Learning a nanobody interface on a DUF4258 domain-containing protein

An arginine on a loop stands out at this site: it holds a positive charge beside helices that offer a mix of small, greasy and charged side chains. It belongs to a DUF4258 domain-containing protein from Gemmatimonadota, and the binder facing it is a nanobody, a single antibody domain that reaches its target mainly through three loops, CDR1, CDR2 and CDR3. Everything said here about structure and binding is computed; none of it is measured in a laboratory.

Target sequence: MGFSEAKRVVVAALRKGNFEHEARETLAEKNLLAVGDVDASEVAGLVLKTRSEDYGESPHHWDQSVVVHTFTPTVREERWYIKVYFVETDGEDRKAMFISVHRAGD

Starting nanobody sequence: QVQLVESGGGLVQAGGSLRLSCAASRSTVDFIQWGWYRQAPGKQRELVADILGSSMTDYADSVKGRFTIARDNAKNTAYLQMNSLKPEDTAVYYCNATPFDESGTELWGQGTQVTVSS

Predicted starting complex, target first:
Amino acid sequence: MGFSEAKRVVVAALRKGNFEHEARETLAEKNLLAVGDVDASEVAGLVLKTRSEDYGESPHHWDQSVVVHTFTPTVREERWYIKVYFVETDGEDRKAMFISVHRAGD
Amino acid sequence: QVQLVESGGGLVQAGGSLRLSCAASRSTVDFIQWGWYRQAPGKQRELVADILGSSMTDYADSVKGRFTIARDNAKNTAYLQMNSLKPEDTAVYYCNATPFDESGTELWGQGTQVTVSS
Repeated sequence: MGFSEAKRVVVAALRKGNFEHEARETLAEKNLLAVGDVDASEVAGLVLKTRSEDYGESPHHWDQSVVVHTFTPTVREERWYIKVYFVETDGEDRKAMFISVHRAGD
Repeated sequence: QVQLVESGGGLVQAGGSLRLSCAASRSTVDFIQWGWYRQAPGKQRELVADILGSSMTDYADSVKGRFTIARDNAKNTAYLQMNSLKPEDTAVYYCNATPFDESGTELWGQGTQVTVSS
């Protein structure tokens, strides 16, 4: 899955509310979407403002068959860090699983 | 086809106030972002203010403390409250908006003239 498709799928998941958050010890520090400090439309905007050079893919730490998509846009002079992967639920809708949604230095 | 229509421009004396509005016509979609830009004759278009999501705002340094952007999602409308106007605020003001869809394509209005006399 390339940059353009990853962007499209994340924004669609955010628009539909079809997302959850990976369980982590430090959600409040690493996932501002999970704790409600940013909303879904703010995250969609951050993803859409990401340039292709600020996008990457990597294997998930716990399951190397899962691709983690990383978006690092700079918006309003602040660098954001957004990490997400997708889980198929019934073959049509992909749920987005957010690992990170925070400013750099969090 | 969604269109953005600006209103509220006009002629005002320095120190006065205006409120610009930007309405999205025939729209049933939400918007990720609204913004206001301005362009004076012979100059490049510049960002004045924008709002991303519900609360993530940004302002040009030249308007901080004087201008406020707001949005009303029920009306698919954005506002720019412009207080303490100065002659250097004279420009055509354009709104833009990004629909909450997968394309991320920005829409632009046709512009509204603001003229501030000394």

Residues are counted straight along each chain, not by an antibody numbering scheme. The loop arginine is R76 of the target. In the starting model, the binder's D50 forms a salt bridge with it, while M56 and D58, also in CDR2, lie close by. Binder L52 rests against target G45, L46 and K49, and S54 and S55 hydrogen-bond to D39 and E42. From CDR1, I32 touches A44. From CDR3, F100 reaches into a patch made by V11, L14, R15, A40, S41 and A44, and E102 lies against R8 and A12. Each mutant below is compared with the working design, which changes only when a mutant is predicted to do better.

I'm worried that D to I at position 50 might wreck binding. Should I be? Yes, binding is predicted to worsen by a large margin, so the starting nanobody remains the working design. D50 sits in CDR2 and pairs its negative charge with the positive charge of target R76. Isoleucine is greasy and uncharged, so it cannot make that salt bridge, which probably accounts for much of the loss. The model finds no placement of the mutant it can trust, so no new contacts can be described.

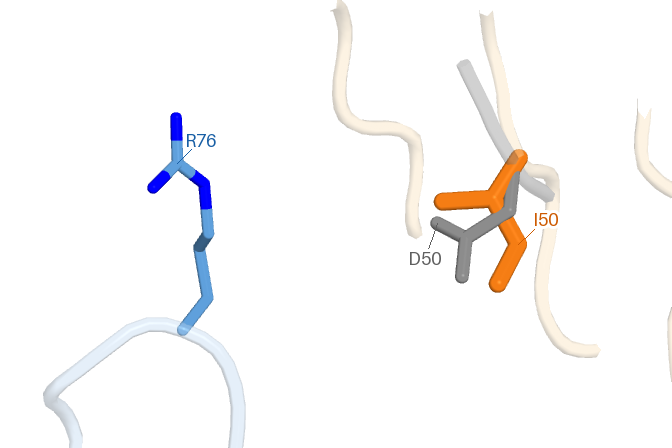
Close-up of D50I, with the old side chain in gray, the new one in orange and target residue R76 in blue. Each close-up shows one of several predicted models, with close polar atoms joined by dashes; the description keeps to bonds found in a majority of the models.

Could D to R at position 30 boost binding to the target? No, predicted binding likely stays level, and the working design is unchanged. D30, in CDR1, has no steady contact with the target. The new arginine's side chain hydrogen-bonds to the backbone of target R15, while elsewhere M56 loses its backbone hydrogen bond to R76. One contact comes and another goes, which may be why little changes overall.

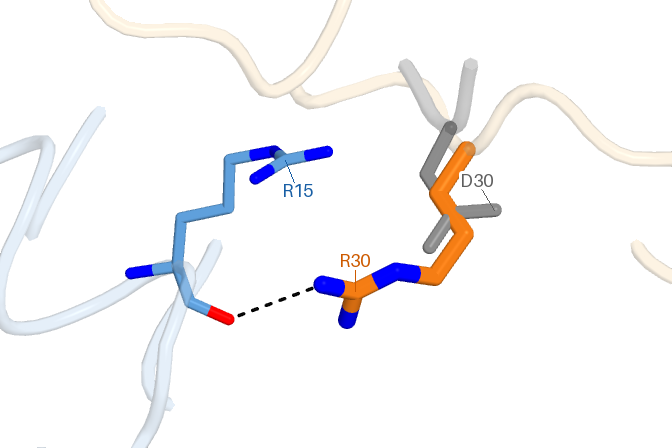
Close-up of D30R beside target residue R15.

Is binding to the target going down after the G to A mutation at position 104? No, it is predicted to stay level, and the mutation is not carried forward. G104 is in CDR3 and only grazes target L48; the alanine makes no steady contact at all. Other losses appear away from the mutation: the D50 salt bridge with R76, the M56 backbone hydrogen bond to R76, and the contact between E102 and A12. The contacts alone do not explain why the prediction holds steady despite them.

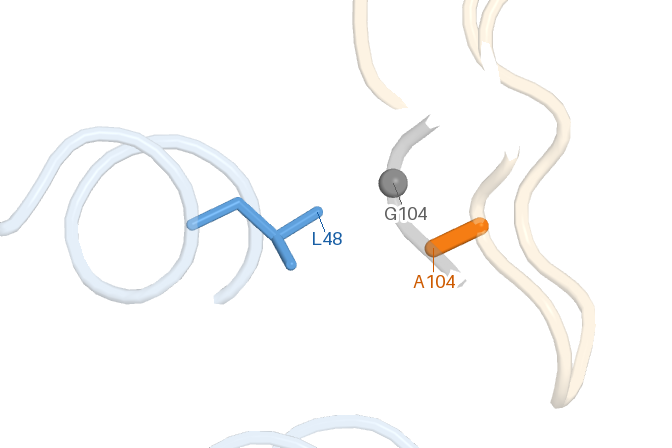
Close-up of G104A, with target residue L48 drawn.

What is the expected outcome of D to N at position 58, relative to the working design? Binding is predicted to improve, so N58 is carried forward. Position 58 is in CDR2, and both the old aspartate and the new asparagine lie against target R76. The mutation removes a negative charge but keeps a polar side chain of similar size. Elsewhere, Q33 gains a hydrogen bond to target K49. Nothing at position 58 itself clearly explains the predicted gain.

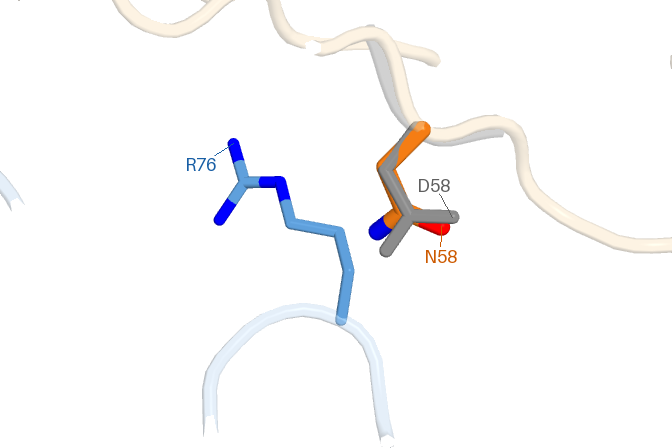
Close-up of D58N against target residue R76.

Would Q to I at position 33, made together with S to V at position 54, disrupt binding? Yes, binding is predicted to be plainly worse, and neither mutation is kept. In the working design, Q33 of CDR1 hydrogen-bonds to K49, and S54 of CDR2 hydrogen-bonds to D39 through both its side chain and its backbone. In the mutant, I33 lies against G45, L48 and K49, while V54 makes only slight contact with E42. D50 switches its salt bridge from R76 to K49, S55 loses its hydrogen bonds to E42, and I32 gains contacts with S41 and L48. Greasy contact seems a poor exchange for the lost polar bonds, but the pair cannot show which mutation matters more.

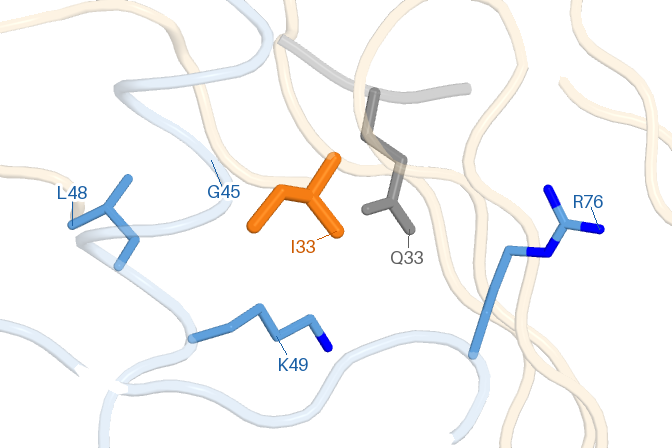
Close-up of the Q33I part of the double mutant, with target residues G45, L48, K49 and R76.

Does L to R at position 52 improve, impair or maintain binding? It is predicted to impair it, and the expected drop is large. The working design keeps L52, a CDR2 residue resting against target G45. Arginine is longer and carries a positive charge, and the target already places positively charged K49 and R76 in this area, so repulsion is a plausible reason. The model offers no reliable position for the mutant, so this remains an inference.

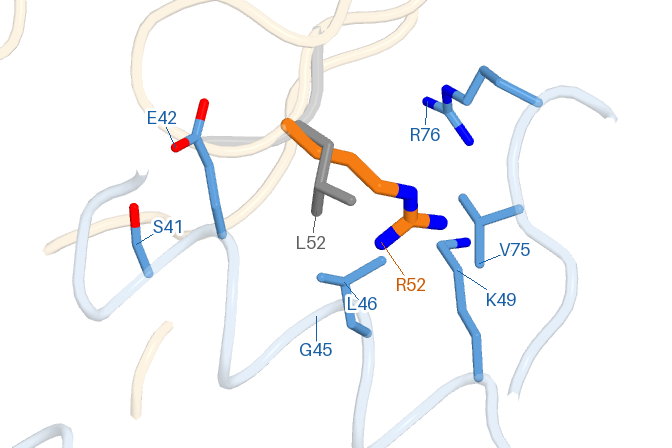
Close-up of L52R laid onto the earlier design's pose, near target residues G45, L46, K49 and R76.

I'm worried that G to Y at position 53 might wreck binding. Should I be? Yes, a large loss is predicted, and G53 stays. This CDR2 glycine lies very near target D39, S41 and E42 while making only faint contact with them. Tyrosine puts a bulky aromatic ring where there was no side chain, and there may be no room for it. The model does not settle on a dependable pose for the mutant.

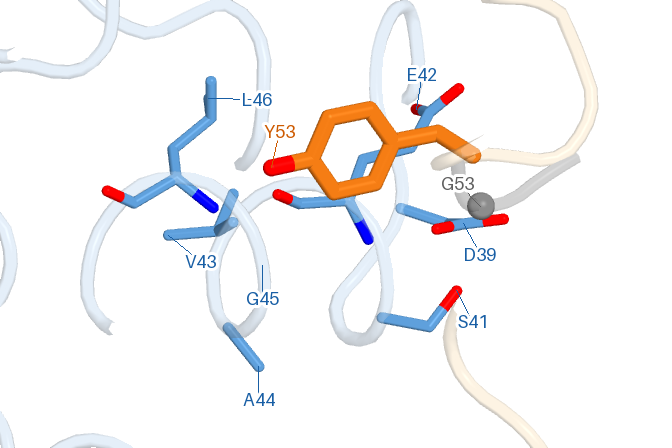
Close-up of G53Y laid onto the earlier design's pose, near target residues D39, S41 and E42.

Could F to D at position 100 strengthen the binder's hold on the target? No, binding is predicted to weaken severely, so the working design keeps F100. This CDR3 residue spreads its aromatic ring over V11, L14, R15, A40, S41 and A44 of the target. Aspartate is small and charged, so it would probably give up much of that greasy contact, and R15 nearby does not seem to make up for it. No trustworthy pose emerges for the mutant.

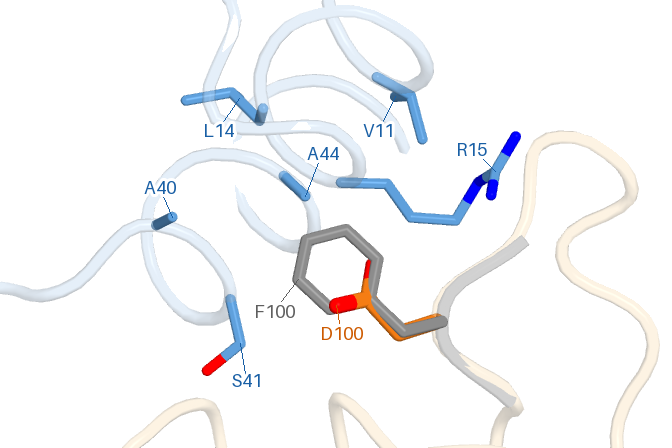
Close-up of F100D laid onto the earlier design's pose, with target residues V11, L14, R15, A40, S41 and A44.

At the same position, is binding to the target going down after F to E? Yes, it is predicted to go down a long way, and F100 stays again. Glutamate is longer than aspartate but carries the same negative charge, and it faces the same patch of V11, L14, A40 and A44, with R15 and S41 alongside. The extra length gives no predicted rescue, which fits the idea that this spot needs a greasy side chain. Here too the model gives no pose worth reading closely.

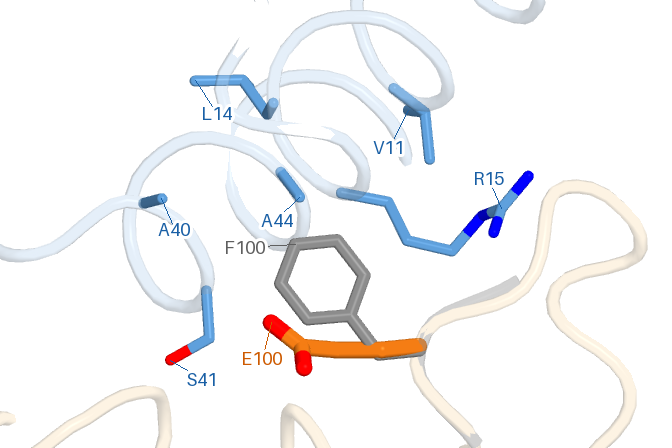
Close-up of F100E laid onto the earlier design's pose, with target residues V11, L14, R15, A40, S41 and A44.

What is the expected outcome of a double mutant, I to N at position 32 with G to T at position 53? Binding is predicted to be impaired, and strongly so; both mutations are dropped. I32, in CDR1, rests against target A44, and G53 lies lightly by D39, S41 and E42. Asparagine is more polar than isoleucine and suits a greasy contact less well, while threonine adds bulk to the glycine position. Either change could be harmful, and this mutant cannot separate them. Its pose is too uncertain to show new contacts.

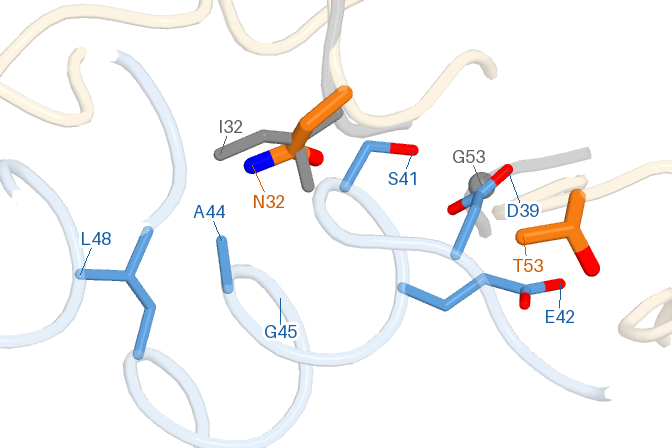
Close-up of I32N and G53T laid onto the earlier design's pose, near target residues D39, S41, E42 and A44.

Would G to S at position 104 disrupt binding to the target? No, binding looks undisturbed in the prediction, and the working design keeps its glycine. Serine adds a small polar side chain that lightly touches V11 and L48, where G104 only grazes L48. At the same time, E102 loses its contacts with R8 and A12 and its salt bridge with R15. The contacts do not explain why so much can shift around E102 with so little predicted effect.

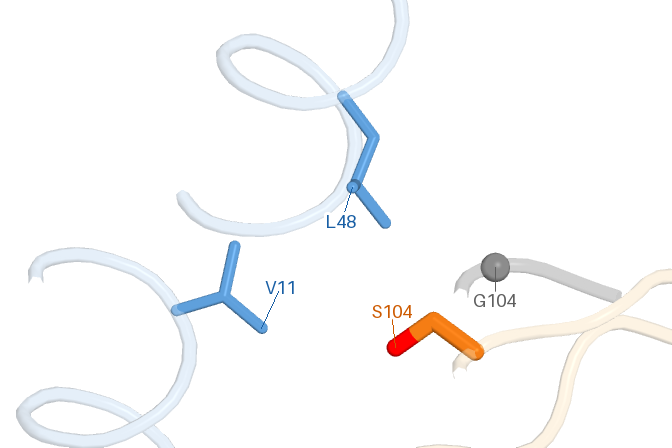
Close-up of G104S, with target residues V11 and L48.

Does I to A at position 32 improve, impair or maintain binding? It is predicted to impair binding by a large margin, and I32 stays. Alanine is still greasy but much smaller, and it makes only weak contact with S41, A44, G45 and L48. Elsewhere, Q33 loses its hydrogen bond to K49, and D50 pairs with K49 instead of R76. M56 gains contact with L46, and T98 with L48, yet these do not appear to compensate. The lost bulk at position 32 is a likely cause.

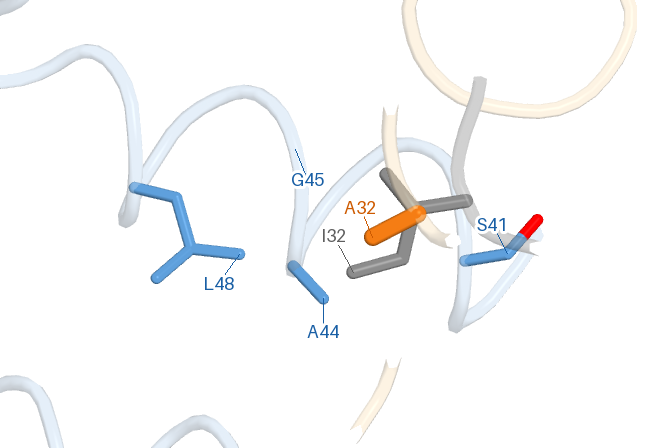
Close-up of I32A, with target residues S41, A44, G45 and L48.

I'm worried that M to N at position 56 might wreck binding. Should I be? No, it is predicted to enhance it, so N56 joins N58 in the working design. M56, in CDR2, lies against target E42 and W80. N56 gives up W80 but stays against E42, and its side chain hydrogen-bonds to both E42 and R76, with a backbone hydrogen bond to R76 as well. A polar side chain probably suits these charged neighbors better. L52 also gains contact with E42, and E102 with V11, although S55 loses its hydrogen bonds to E42.

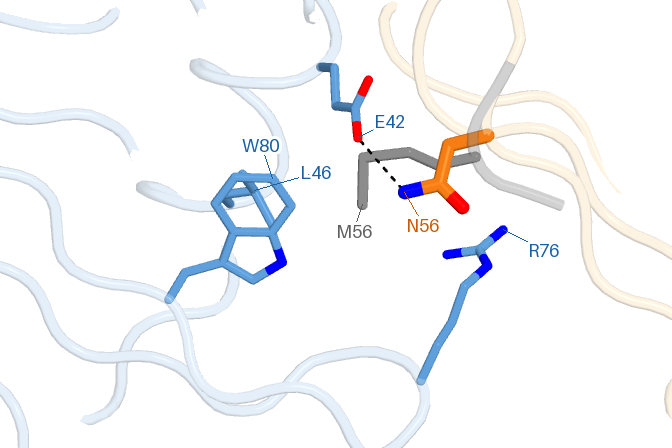
Close-up of M56N, with target residues E42, L46, R76 and W80.

Could E to P at position 102 boost binding to the target? No, binding is predicted to weaken by a large margin, and E102 stays. In the working design, this CDR3 glutamate lies against R8, V11 and A12 and forms a salt bridge with R15. Proline has no charge to offer R15 and touches L48 instead. D30 now pairs with R15, and I32 and L52 gain contacts with L48 and L46. However, L52 loses E42, S54 loses its backbone hydrogen bond to D39, and F100 loses L14. Losing the glutamate's charge is a likely part of the problem.

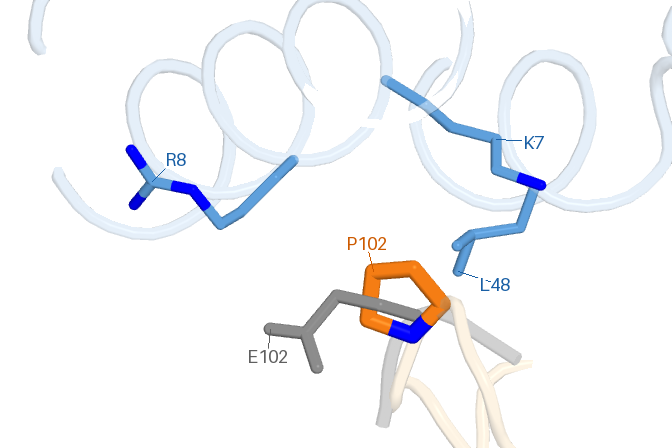
Close-up of E102P with the old binder laid onto the new pose, near target residues K7, R8 and L48.

Is binding to the target going down after G to L at position 53 together with D to Y at position 101? Yes, it is predicted to go down sharply, and neither mutation is kept. G53 sits lightly beside D39, S41 and E42, while D101, in CDR3, only brushes R15. Leucine adds greasy bulk at 53, and tyrosine replaces a negative charge with an aromatic ring at 101. The harm may come from either mutation or from both, and the model gives no firm pose to help decide.

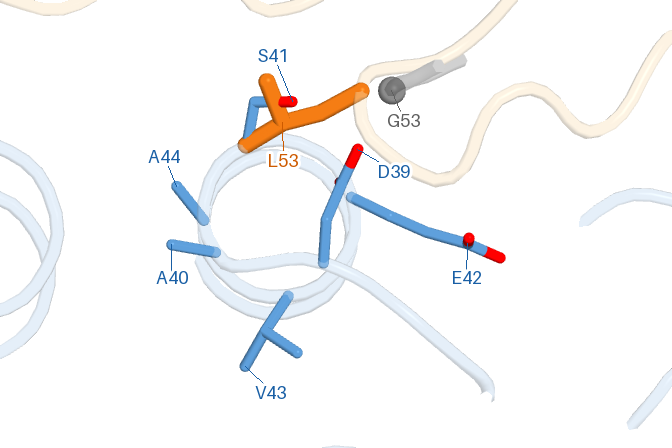
Close-up of the G53L part of the double mutant, laid onto the earlier design's pose, with target residues D39, S41 and E42.

What is the expected outcome of Q to E at position 33 together with S to L at position 54? Binding is predicted to improve relative to the working design, so both mutations are carried forward. Q33 hydrogen-bonds to K49; E33 forms salt bridges with K49 and R76, a natural match of opposite charges. At 54, leucine loses the serine side chain's hydrogen bond to D39, but it rests against D39 and keeps the backbone hydrogen bond. L52 also gains contact with L46. The charge match at 33 is an appealing reason, but the two mutations are not tested apart.

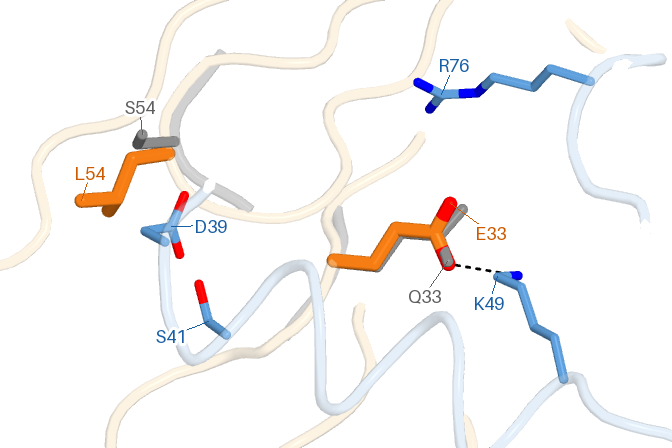
Close-up of Q33E and S54L, with target residues D39, S41, K49 and R76.

In this newer background, would E to P at position 102 disrupt binding? Yes, binding is predicted to be badly disrupted, and the glutamate stays once more. E102 now lies against R8 and A12 and pairs with R15. Proline keeps contact with R8 but loses A12 and the salt bridge. The uncharged replacement again seems unable to do the glutamate's work, even with the newer CDR1 and CDR2 residues in place.

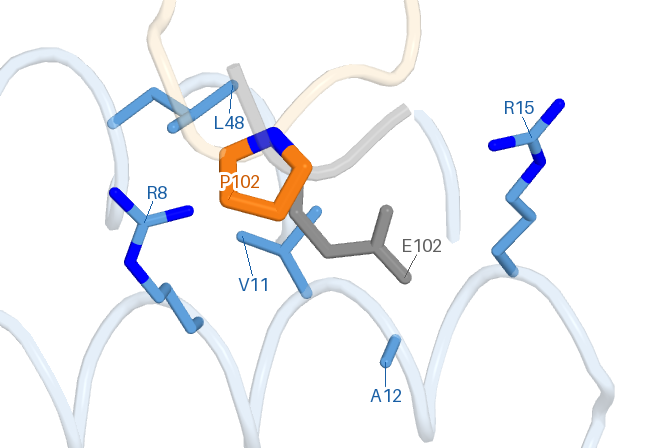
Close-up of E102P in the newer background, with target residues R8, V11, A12, R15 and L48.

Does N to D at position 58, which restores the starting residue, improve, impair or maintain binding? It is predicted to maintain it, and the working design keeps N58. Both side chains lie against R76. Asparagine is favored over aspartate in the earlier background, but here the two are predicted to perform about equally. The contacts do not show why the difference fades; the benefit of N58 may depend on the residues around it.

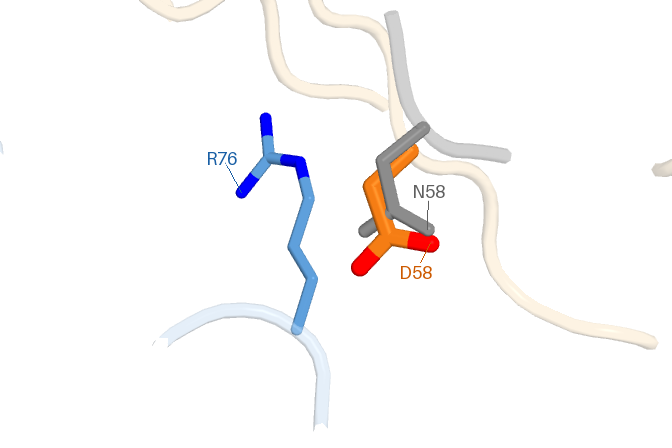
Close-up of N58D against target residue R76.

The best design overall therefore carries E33, L54, N56 and N58, and it is predicted to bind much better than the starting nanobody, with a confidently modelled interface.

Final nanobody sequence: QVQLVESGGGLVQAGGSLRLSCAASRSTVDFIEWGWYRQAPGKQRELVADILGLSNTNYADSVKGRFTIARDNAKNTAYLQMNSLKPEDTAVYYCNATPFDESGTELWGQGTQVTVSS

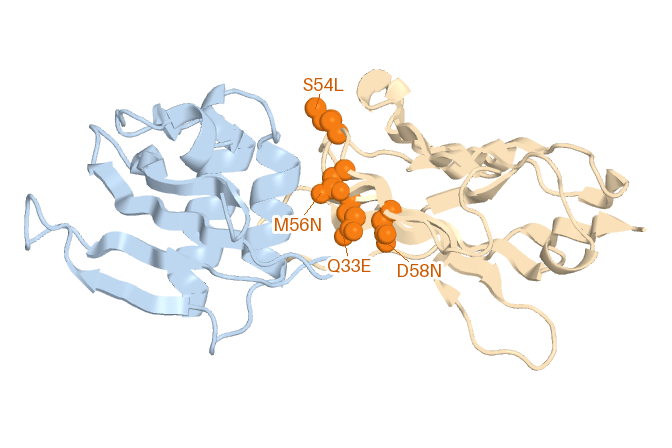
The whole final complex, with the target in pale blue, the binder in pale orange and the side chains that differ from the start as orange spheres.

What does this target want from a binder? The predictions favor a greasy center with well-placed charges around it. At position 100, a large aromatic side chain suits the patch around V11, L14, A40 and A44; both acidic replacements are predicted to fail. At 32, isoleucine's bulk is favored beside A44, since alanine is predicted to be much weaker. At 52, leucine is favored near G45 and L46, and a positively charged arginine is best avoided.

Negative charge belongs near the target's positive residues. D50 serves R76, and E102 serves R15 while touching R8 and A12; isoleucine at 50 and proline at 102 are both predicted to be costly. The E102 contacts are not a perfect guide, though, because the G104S mutant loses them with little predicted change. E33 also pairs well with K49 and R76, but its predicted gain arrives together with L54, so the credit stays shared.

At 56, a polar asparagine that can bond to both E42 and R76 is favored over methionine. At 58, asparagine and aspartate both look workable against R76. Position 53 is best left as glycine: tyrosine is predicted to be harmful by itself, while threonine and leucine appear only in pairs that are predicted to fail. Positions 30 and 104 look more forgiving, as the changes tried there leave predicted binding about level.